The target is a type III secretion protein from Pectobacteriaceae.

Target sequence: MTSTELAAMLERWLNGGTPTLQLDIDGGAVALVRQSSGVACSAAIPLRALPDEPMLARALQLADAAHAQFQDDTAILSLSPQDEQLWLWMRPDADDVMQLCRSLETLLNQRDVWLSLLTPRAKTPVSAPLNLNTLAFLQGERHA

Starting minibinder sequence: MSEREKIFKKLFEKLKEIFEEEFGIEIEESDLEPYSDDIYFLKVNGSVLLIEVDSDDNIRIILAKLAENFGIKEIYAIVKKLKKFP

The two are predicted to dock like this:
């Protein structure tokens, strides 16, 4: 889906008055909910397995660190009881459709990072303890 | 009765049932505070949950890792019971 197609879809939805919009973007569920104070945006983190207690604890630790670093730009971790799935949640301060589209792109970028961090790496070789991409993303910030 | 008042009462009665059954705690309506039309604060014994309920009774537990959050086991106990909401 292009950003132009997304903007047109959002504009129709905002003008149409229905309370929710459900999308599938890059294979992941996205939900928008019209609220009195704005649009609430959610994106599912499509993990292959339901979160267990250790995974939720790790996710909360990562969310706390991300929130301390990015504050208002950080999507907030949420949990859906009906499907027992982790979602990212945000309510962007968007004044128009294009700002909302940019906020959704930011949300989806964060979802992709979360999916990468929470996906088990059972195939990672023991003889390669350093993953250069992971180190640059997470540990490079802390080592520098 | 407004739709917001109906949603509040459904949510409160379900949370009251959960807290009595799972934790042996009786909550009061004052423990559940509307934050916006769709978002509610539940505050019990210094622990806080943010709960979003839409007009179709879909629930999201908005997790903020603060010193006041519920423990992981408590969160899962609440989540399991909210599967059947309303």
């Amino acid at each position: 889906m292009t950003s132009t197609e997304l903007a047109a879809m959002l504009e129709r939805w905002l003008n149409g008055g229905t309370p929710t919009l459900q999308l599938d973007i890059d294979g992941g569920a996205v939900a928008l909910v019209r609220q009195s104070s704005g649009v609430a945006c959610s994106a599912a983190i499509p993990l292959r397995a339901l979160p267990d207690e250790p995974m939720l604890a790790r996710a909360l630790q990562l969310a706390d660190a991300a929130h301390a670093q990015f504050q208002d730009d950080t999507a907030i971790l949420s949990l859906s009881p009906q499907d027992e799935q982790l979602w990212l949640w945000m309510r962007p301060d968007a004044d128009d459709v294009m700002q909302l589209c940019r906020s959704l792109e930011t949300l989806l970028n964060q979802r992709d990072v979360w999916l990468s961090l929470l996906t088990p790496r059972a195939k990672t070789p023991v003889s390669a303890p350093l993953n250069l991409n992971t180190l640059a993303f997470l540990q490079g910030e802390r080592h520098a | 009765m407004s739709e917001r008042e109906k949603i509040f009462k459904k949510l409160f009665e379900k949370l009251k049932e959960i807290f009595e059954e799972e934790f042996g705690i009786e909550i009061e309506e004052s423990d559940l505070e509307p934050y916006s039309d769709d978002i509610y604060f539940l505050k019990v014994n210094g622990s806080v949950l943010l709960i979003e309920v839409d007009s179709d009774d879909n629930i999201r537990i908005i997790l903020a890792k603060l010193a006041e959050n519920f423990g992981i086991k408590e969160i899962y106990a609440i989540v399991k019971k909210l599967k059947k909401f309303p």

Every structure and every effect on binding described here is a computational prediction, not a measurement.

The first step makes the swap K84G in the binder's second helix, where the lysine has no steady contact with the target. Compared with the parent, meaning the best design so far, the binder carrying K84G shows a predicted loss of affinity. The glycine makes no contact either, and binder D57 loses a backbone hydrogen bond to target Q82. Glycine tends to loosen helices, which may explain the cost.

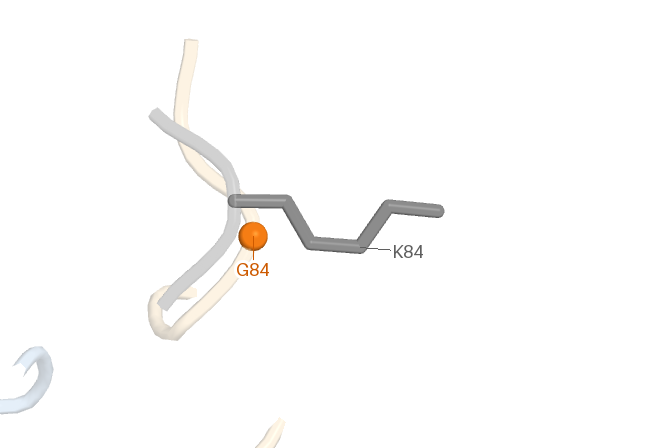
Binder swap K84G, with no target residue near enough to draw; close-ups show the old side chain in gray, the new in orange and target residues in blue. Each close-up shows one of several predicted models, with close polar atoms joined by dashes; the discussion ignores those that don't recur across predictions.

Next door, K83V replaces a binder lysine that lies against target P81 and E84 and forms a salt bridge with E84. Predicted affinity falls sharply, and the binder can no longer be placed with confidence. Valine is short, uncharged and poorly suited to helices, so it probably cannot replace the lysine's reach toward the acid.

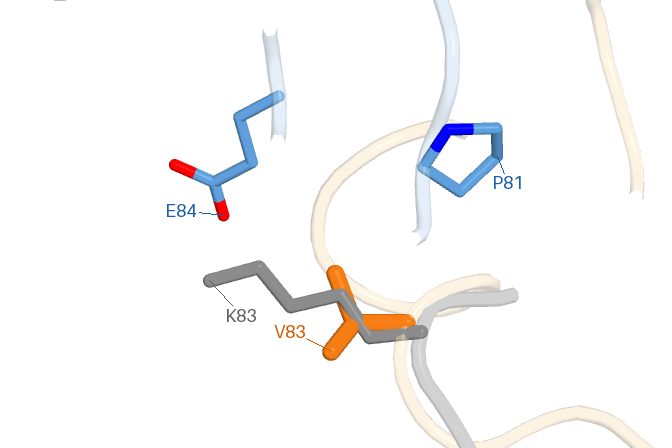
Binder swap K83V with target P81 and E84.

Earlier in the same helix, I72A changes an isoleucine that rests on E53, L56 and A57 of a target helix. With I72A, the binder is predicted to grip the target better, and it becomes the parent. Alanine still touches L56 and A57, but the pose shifts. Binder I75 reaches target L60, and binder R60 and F85 gain contacts, while binder D37 and Y76 each lose a hydrogen bond. A smaller side chain likely lets the helices settle together more comfortably.

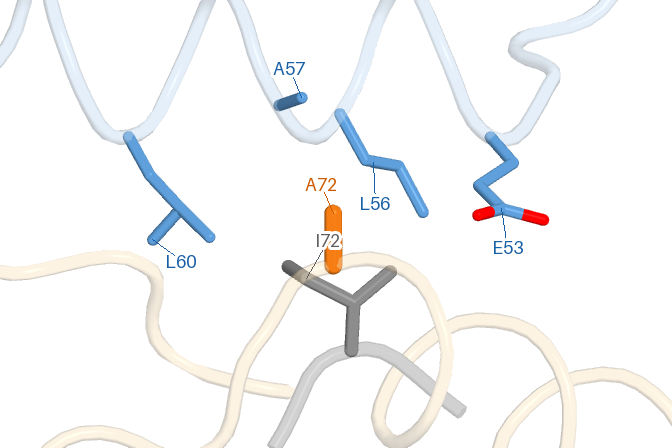
Binder swap I72A with target E53, L56, A57 and L60.

I59K/L63K/L82R changes three hydrophobic binder residues. I59, in the fourth strand, and L82, in the second helix, both touch target P81. L63, just past the strand, contacts target L60, L77 and S78. The modelled result is severely impaired binding, with no reliable pose. Pushing charges onto largely nonpolar surface is the likely problem, though the blame cannot be divided among the swaps.

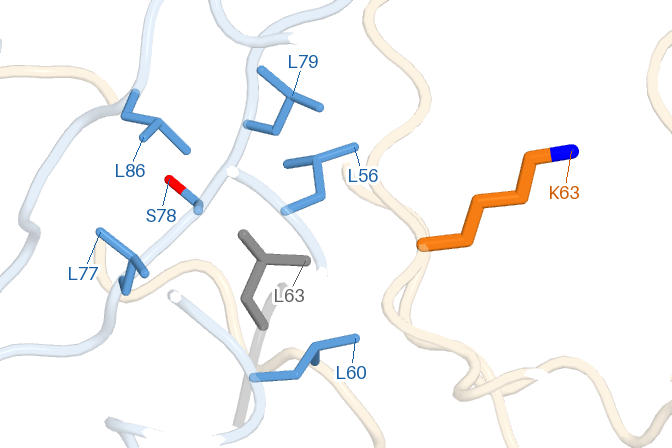
Binder swap L63K, overlaid on the parent's pose, with target L56, L60, L77, S78 and L79.

In R60G/A64Y, the binder's strand residue R60 starts out hydrogen-bonded to target S42 and lying against S78, while loop residue A64 only grazes target L77. The pair greatly weakens predicted affinity. Glycine merely brushes target L79 and P81, tyrosine finds no steady partner, and binder D57 and F85 lose their bonds to target Q82. A more flexible strand or an ill-fitting ring could be responsible.

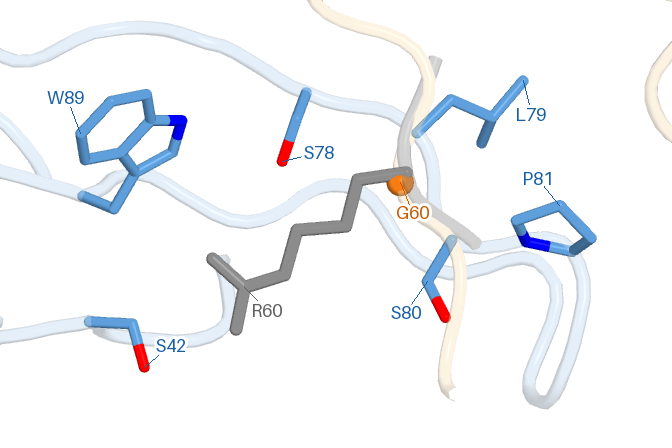
Binder swap R60G with target S42, S78, L79, S80, P81 and W89.

The next step is I61M/I62Y/K65N. Binder I61 pairs backbone to backbone with target L79, I62 lightly touches target I76, L77 and S78, and K65 leans on target D64. Against the parent, this binder shows a large predicted loss of affinity. Methionine keeps the pairing and adds target P81, tyrosine lies on target I76, S78 and W89, and asparagine lets go of D64. Losing a lysine beside an acid, or crowding the paired strands, may outweigh the added packing.

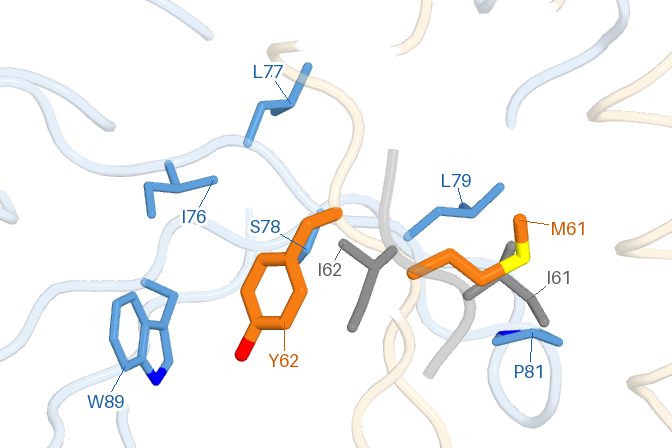
Binder swaps I61M and I62Y with target I76, L77, S78, L79, P81 and W89.

D37E/R60F/Y76R alters a binder loop aspartate that skims target R91, the arginine on target S42 and S78, and a helix tyrosine covering target D52, E53 and L56. Computed affinity decreases steeply. E37 hydrogen-bonds to target S36, F60 sits on target S78 and S80, and R76 keeps the tyrosine's neighbors. Binder D57, I59 and F85 all lose backbone bonds to target Q82, which suggests disturbed seating there, but no swap can be singled out.

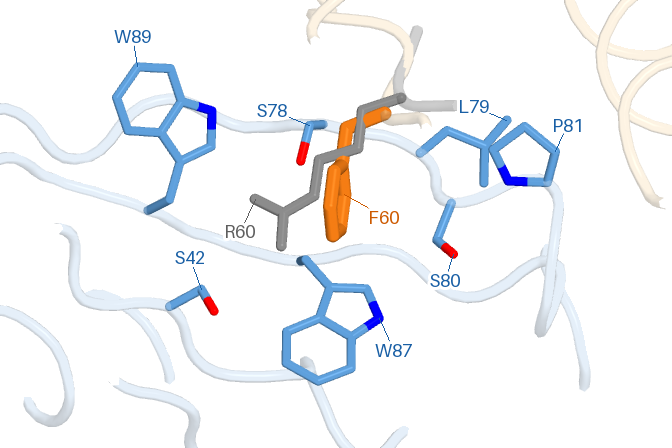
Binder swap R60F with target S42, S78, S80, W87 and W89.

S55L changes a binder loop serine that has no lasting contact with the target. The binder is predicted to grip about as well as before, and the parent stays. Leucine finds no partner either, so the position appears to lie outside the interface.

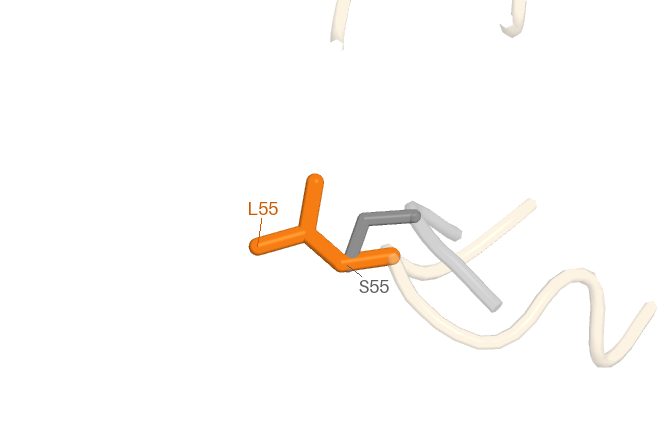
Binder swap S55L, with no target residue near enough to draw.

R60L revisits the binder arginine on target S42 and S78, this time alone. Modelled binding is essentially unaltered, and the swap is not kept. Leucine gives up the hydrogen bond but covers target S78, S80 and W87, while contacts elsewhere come and go. Neither the charge nor the bond to S42 seems essential, perhaps because nonpolar packing compensates.

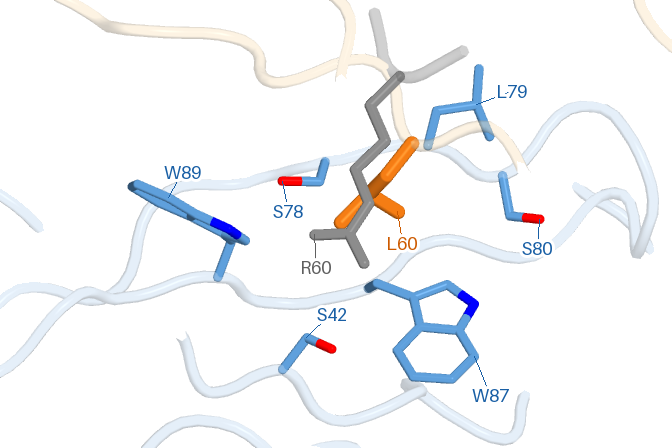
Binder swap R60L with target S42, S78, S80, W87 and W89.

S55L/A64S/V79N combines the loop swap at binder position 55 with changes to A64, which grazes target L77, and V79, a helix residue resting on target L79 and P81. The trio improves predicted affinity, and all three swaps pass into the new parent. S64 hydrogen-bonds to the backbone of target L77, N79 keeps the valine's partners, and binder R60, L63 and K83 add packing. L55 still touches nothing and was neutral alone, so the two polar swaps are the likelier contributors.

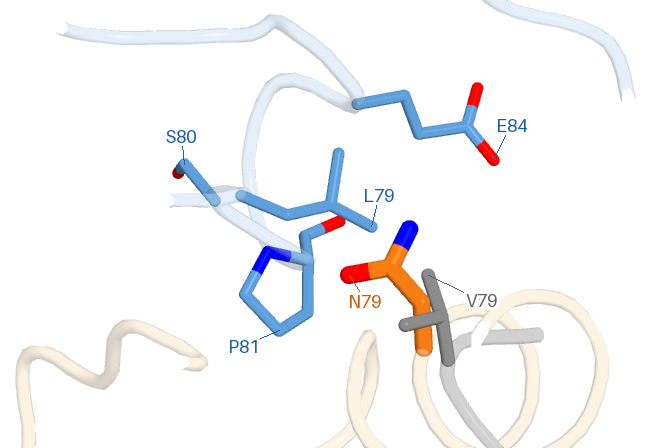
Binder swap V79N with target L79, S80, P81 and E84.

R4K/D57G changes binder R4, in the first helix and without steady target contact, and D57, which begins the fourth strand and makes a backbone hydrogen bond to target Q82. This binder shows lower predicted affinity than the parent. Neither new residue engages the target. Glycine may make the start of the strand too mobile, though R4K could also contribute.

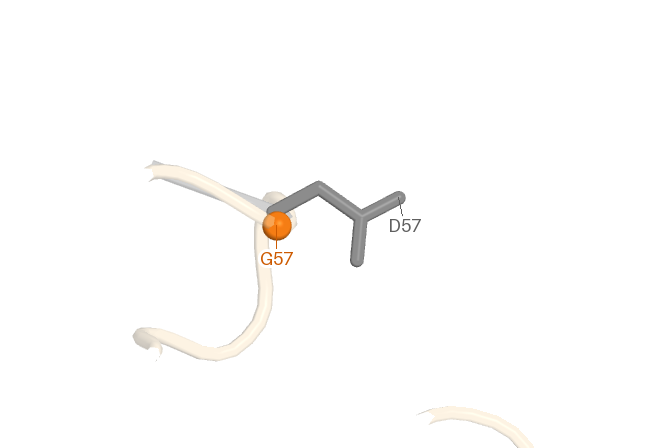
Binder swap D57G, with no target residue near enough to draw.

S36D/I61L changes a serine in the binder's first strand, so far without a steady partner, and the isoleucine whose backbone pairs with target L79. Predicted affinity increases, and both swaps are carried forward. D36 forms a salt bridge with target R91, while neighboring binder residues D37, D38 and I39 settle on target S36, Q35 and W89, respectively. L61 keeps the pairing, and some contacts lapse, including the bond from binder D57 to target Q82. The new charge pair is a plausible benefit, but this step cannot separate the swaps.

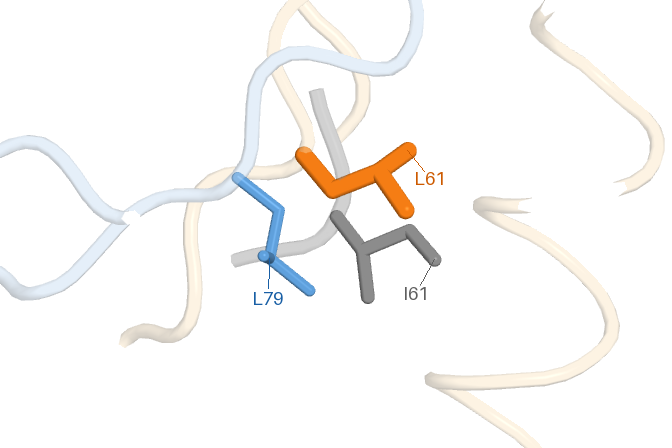
Binder swap I61L with target L79.

A72F puts a ring in place of the binder alanine that faces target L56 and A57. The binder is predicted to grip the target far worse. Phenylalanine touches the same residues, while binder I39 loses target R91 and binder K83 loses target P81. As with the original isoleucine, bulk here probably keeps the helices from seating well.

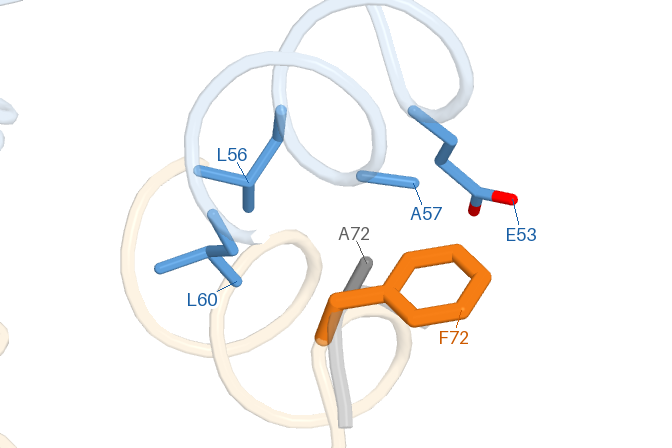
Binder swap A72F with target E53, L56, A57 and L60.

L61P/I62F falls in the binder's fourth strand, where L61 pairs with target L79 and I62 now lies on target I76 and W89. Modelled binding is badly impaired, and no trustworthy pose emerges. Proline lacks the backbone NH used in strand pairing and bends the chain, making it the main suspect, although the phenylalanine is not tested alone.

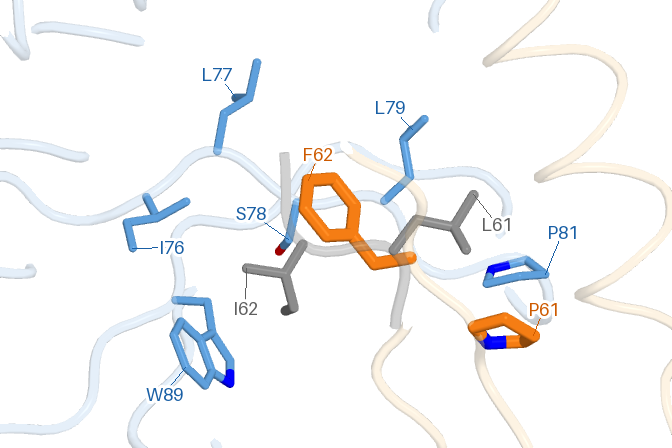
Binder swaps L61P and I62F, overlaid on the parent's pose, with target I76, L77, S78, L79, P81 and W89.

In I39V/L63I/A72I, the binder's I39, in the second strand, starts on target W89 and R91. Its L63 touches target L60, L77, S78 and L79, and its A72 faces target L56 and A57. Together the swaps weaken predicted affinity considerably. V39 loses steady contact, I63 keeps its backbone bond to target L77 but drops L60 and S78, and I72 spreads onto target E53 and L60. Thinner packing at two sites and renewed bulk at the third could all contribute.

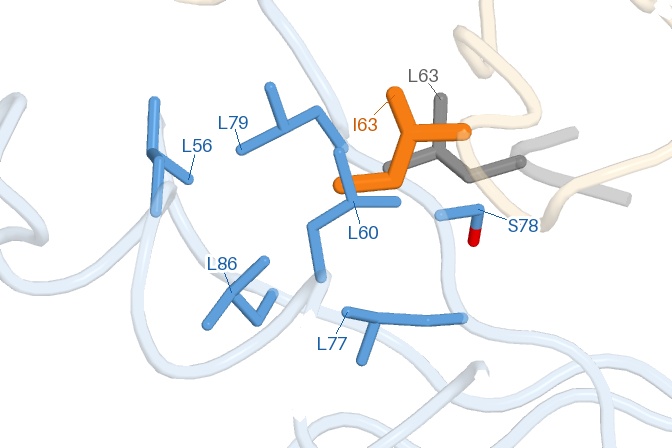
Binder swap L63I with target L56, L60, L77, S78 and L79.

L61I restores the binder's original residue at the position paired with target L79. Relative to the parent, the binder shows a predicted drop in affinity. The pairing survives, but binder D38, I39 and E52 lose packing on target Q35, R91 and W89, respectively, despite new polar contacts from binder D37 and D57. This isolates a preference for leucine, whose shape may position the sheet better, although the residue's own contacts do not explain it.

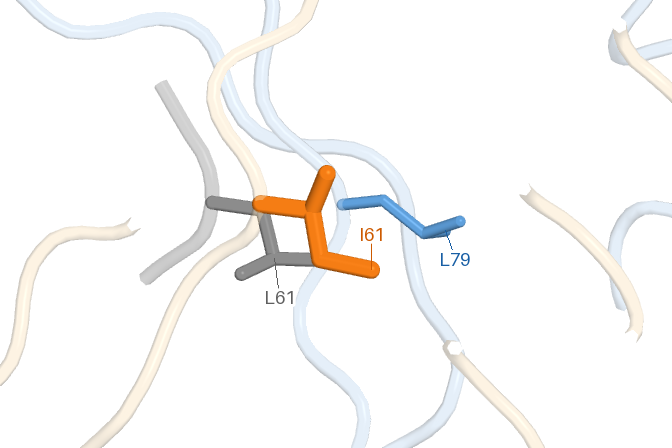
Binder swap L61I with target L79.

N79V likewise restores a starting residue, replacing the binder asparagine on target L79 and P81. Predicted affinity decreases markedly. Valine touches the same pair, yet binder D38 and I39 lose their packing on target Q35, W89 and R91. Asparagine evidently matters in this parent, but the local contacts do not show why.

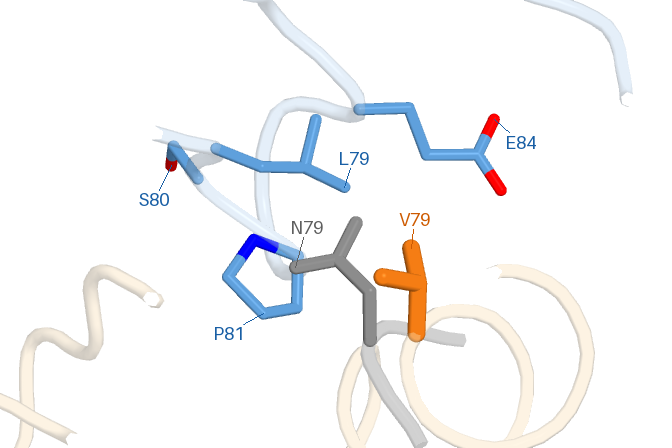
Binder swap N79V with target L79, S80, P81 and E84.

The best design overall carries S36D/S55L/I61L/A64S/I72A/V79N. It is predicted to bind far better than the starting binder, with a confidently modelled interface.

Final sequence: MSEREKIFKKLFEKLKEIFEEEFGIEIEESDLEPYDDDIYFLKVNGSVLLIEVDLDDNIRLILSKLAENFGAKEIYAINKKLKKFP

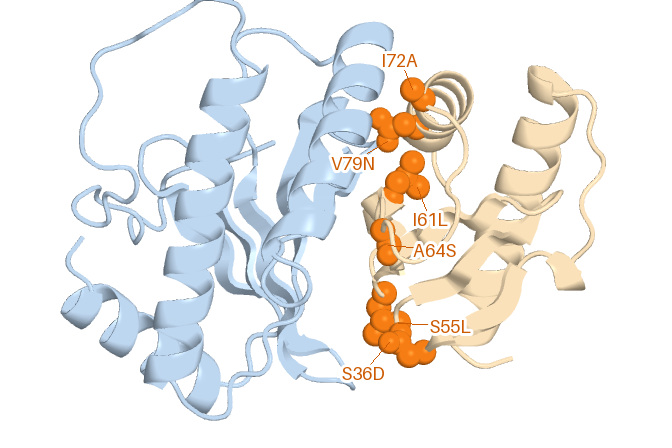
The final complex, with the target in pale blue, the binder in pale orange and side chains that differ from the start as orange spheres.

The predictions favor a binder that pairs with the target strand at L77 and L79 through the backbones of binder positions 63 and 61. Leucine is preferred to isoleucine at 61, and the best design has leucine at 63 too. Nonpolar binder residues cover the surface around this strand: I59 and L82 on target P81, and I39 and I62 on target W89. Binder position 60 accepts arginine or leucine, and 55 accepts serine or leucine.

Along the binder's second helix, the predictions favor small alanine at 72 against target L56 and A57, asparagine over valine at 79, and lysine at 83 facing target E84. An aspartate at binder position 36 complements target R91, though it is only tested with another swap.

The clearest things to avoid are bulk at binder position 72, valine at 79 or 83, and glycine at 84. Combined swaps also argue, less directly, against proline or glycine in the pairing strand and against charges on the nonpolar patches around target L60, L77 and P81.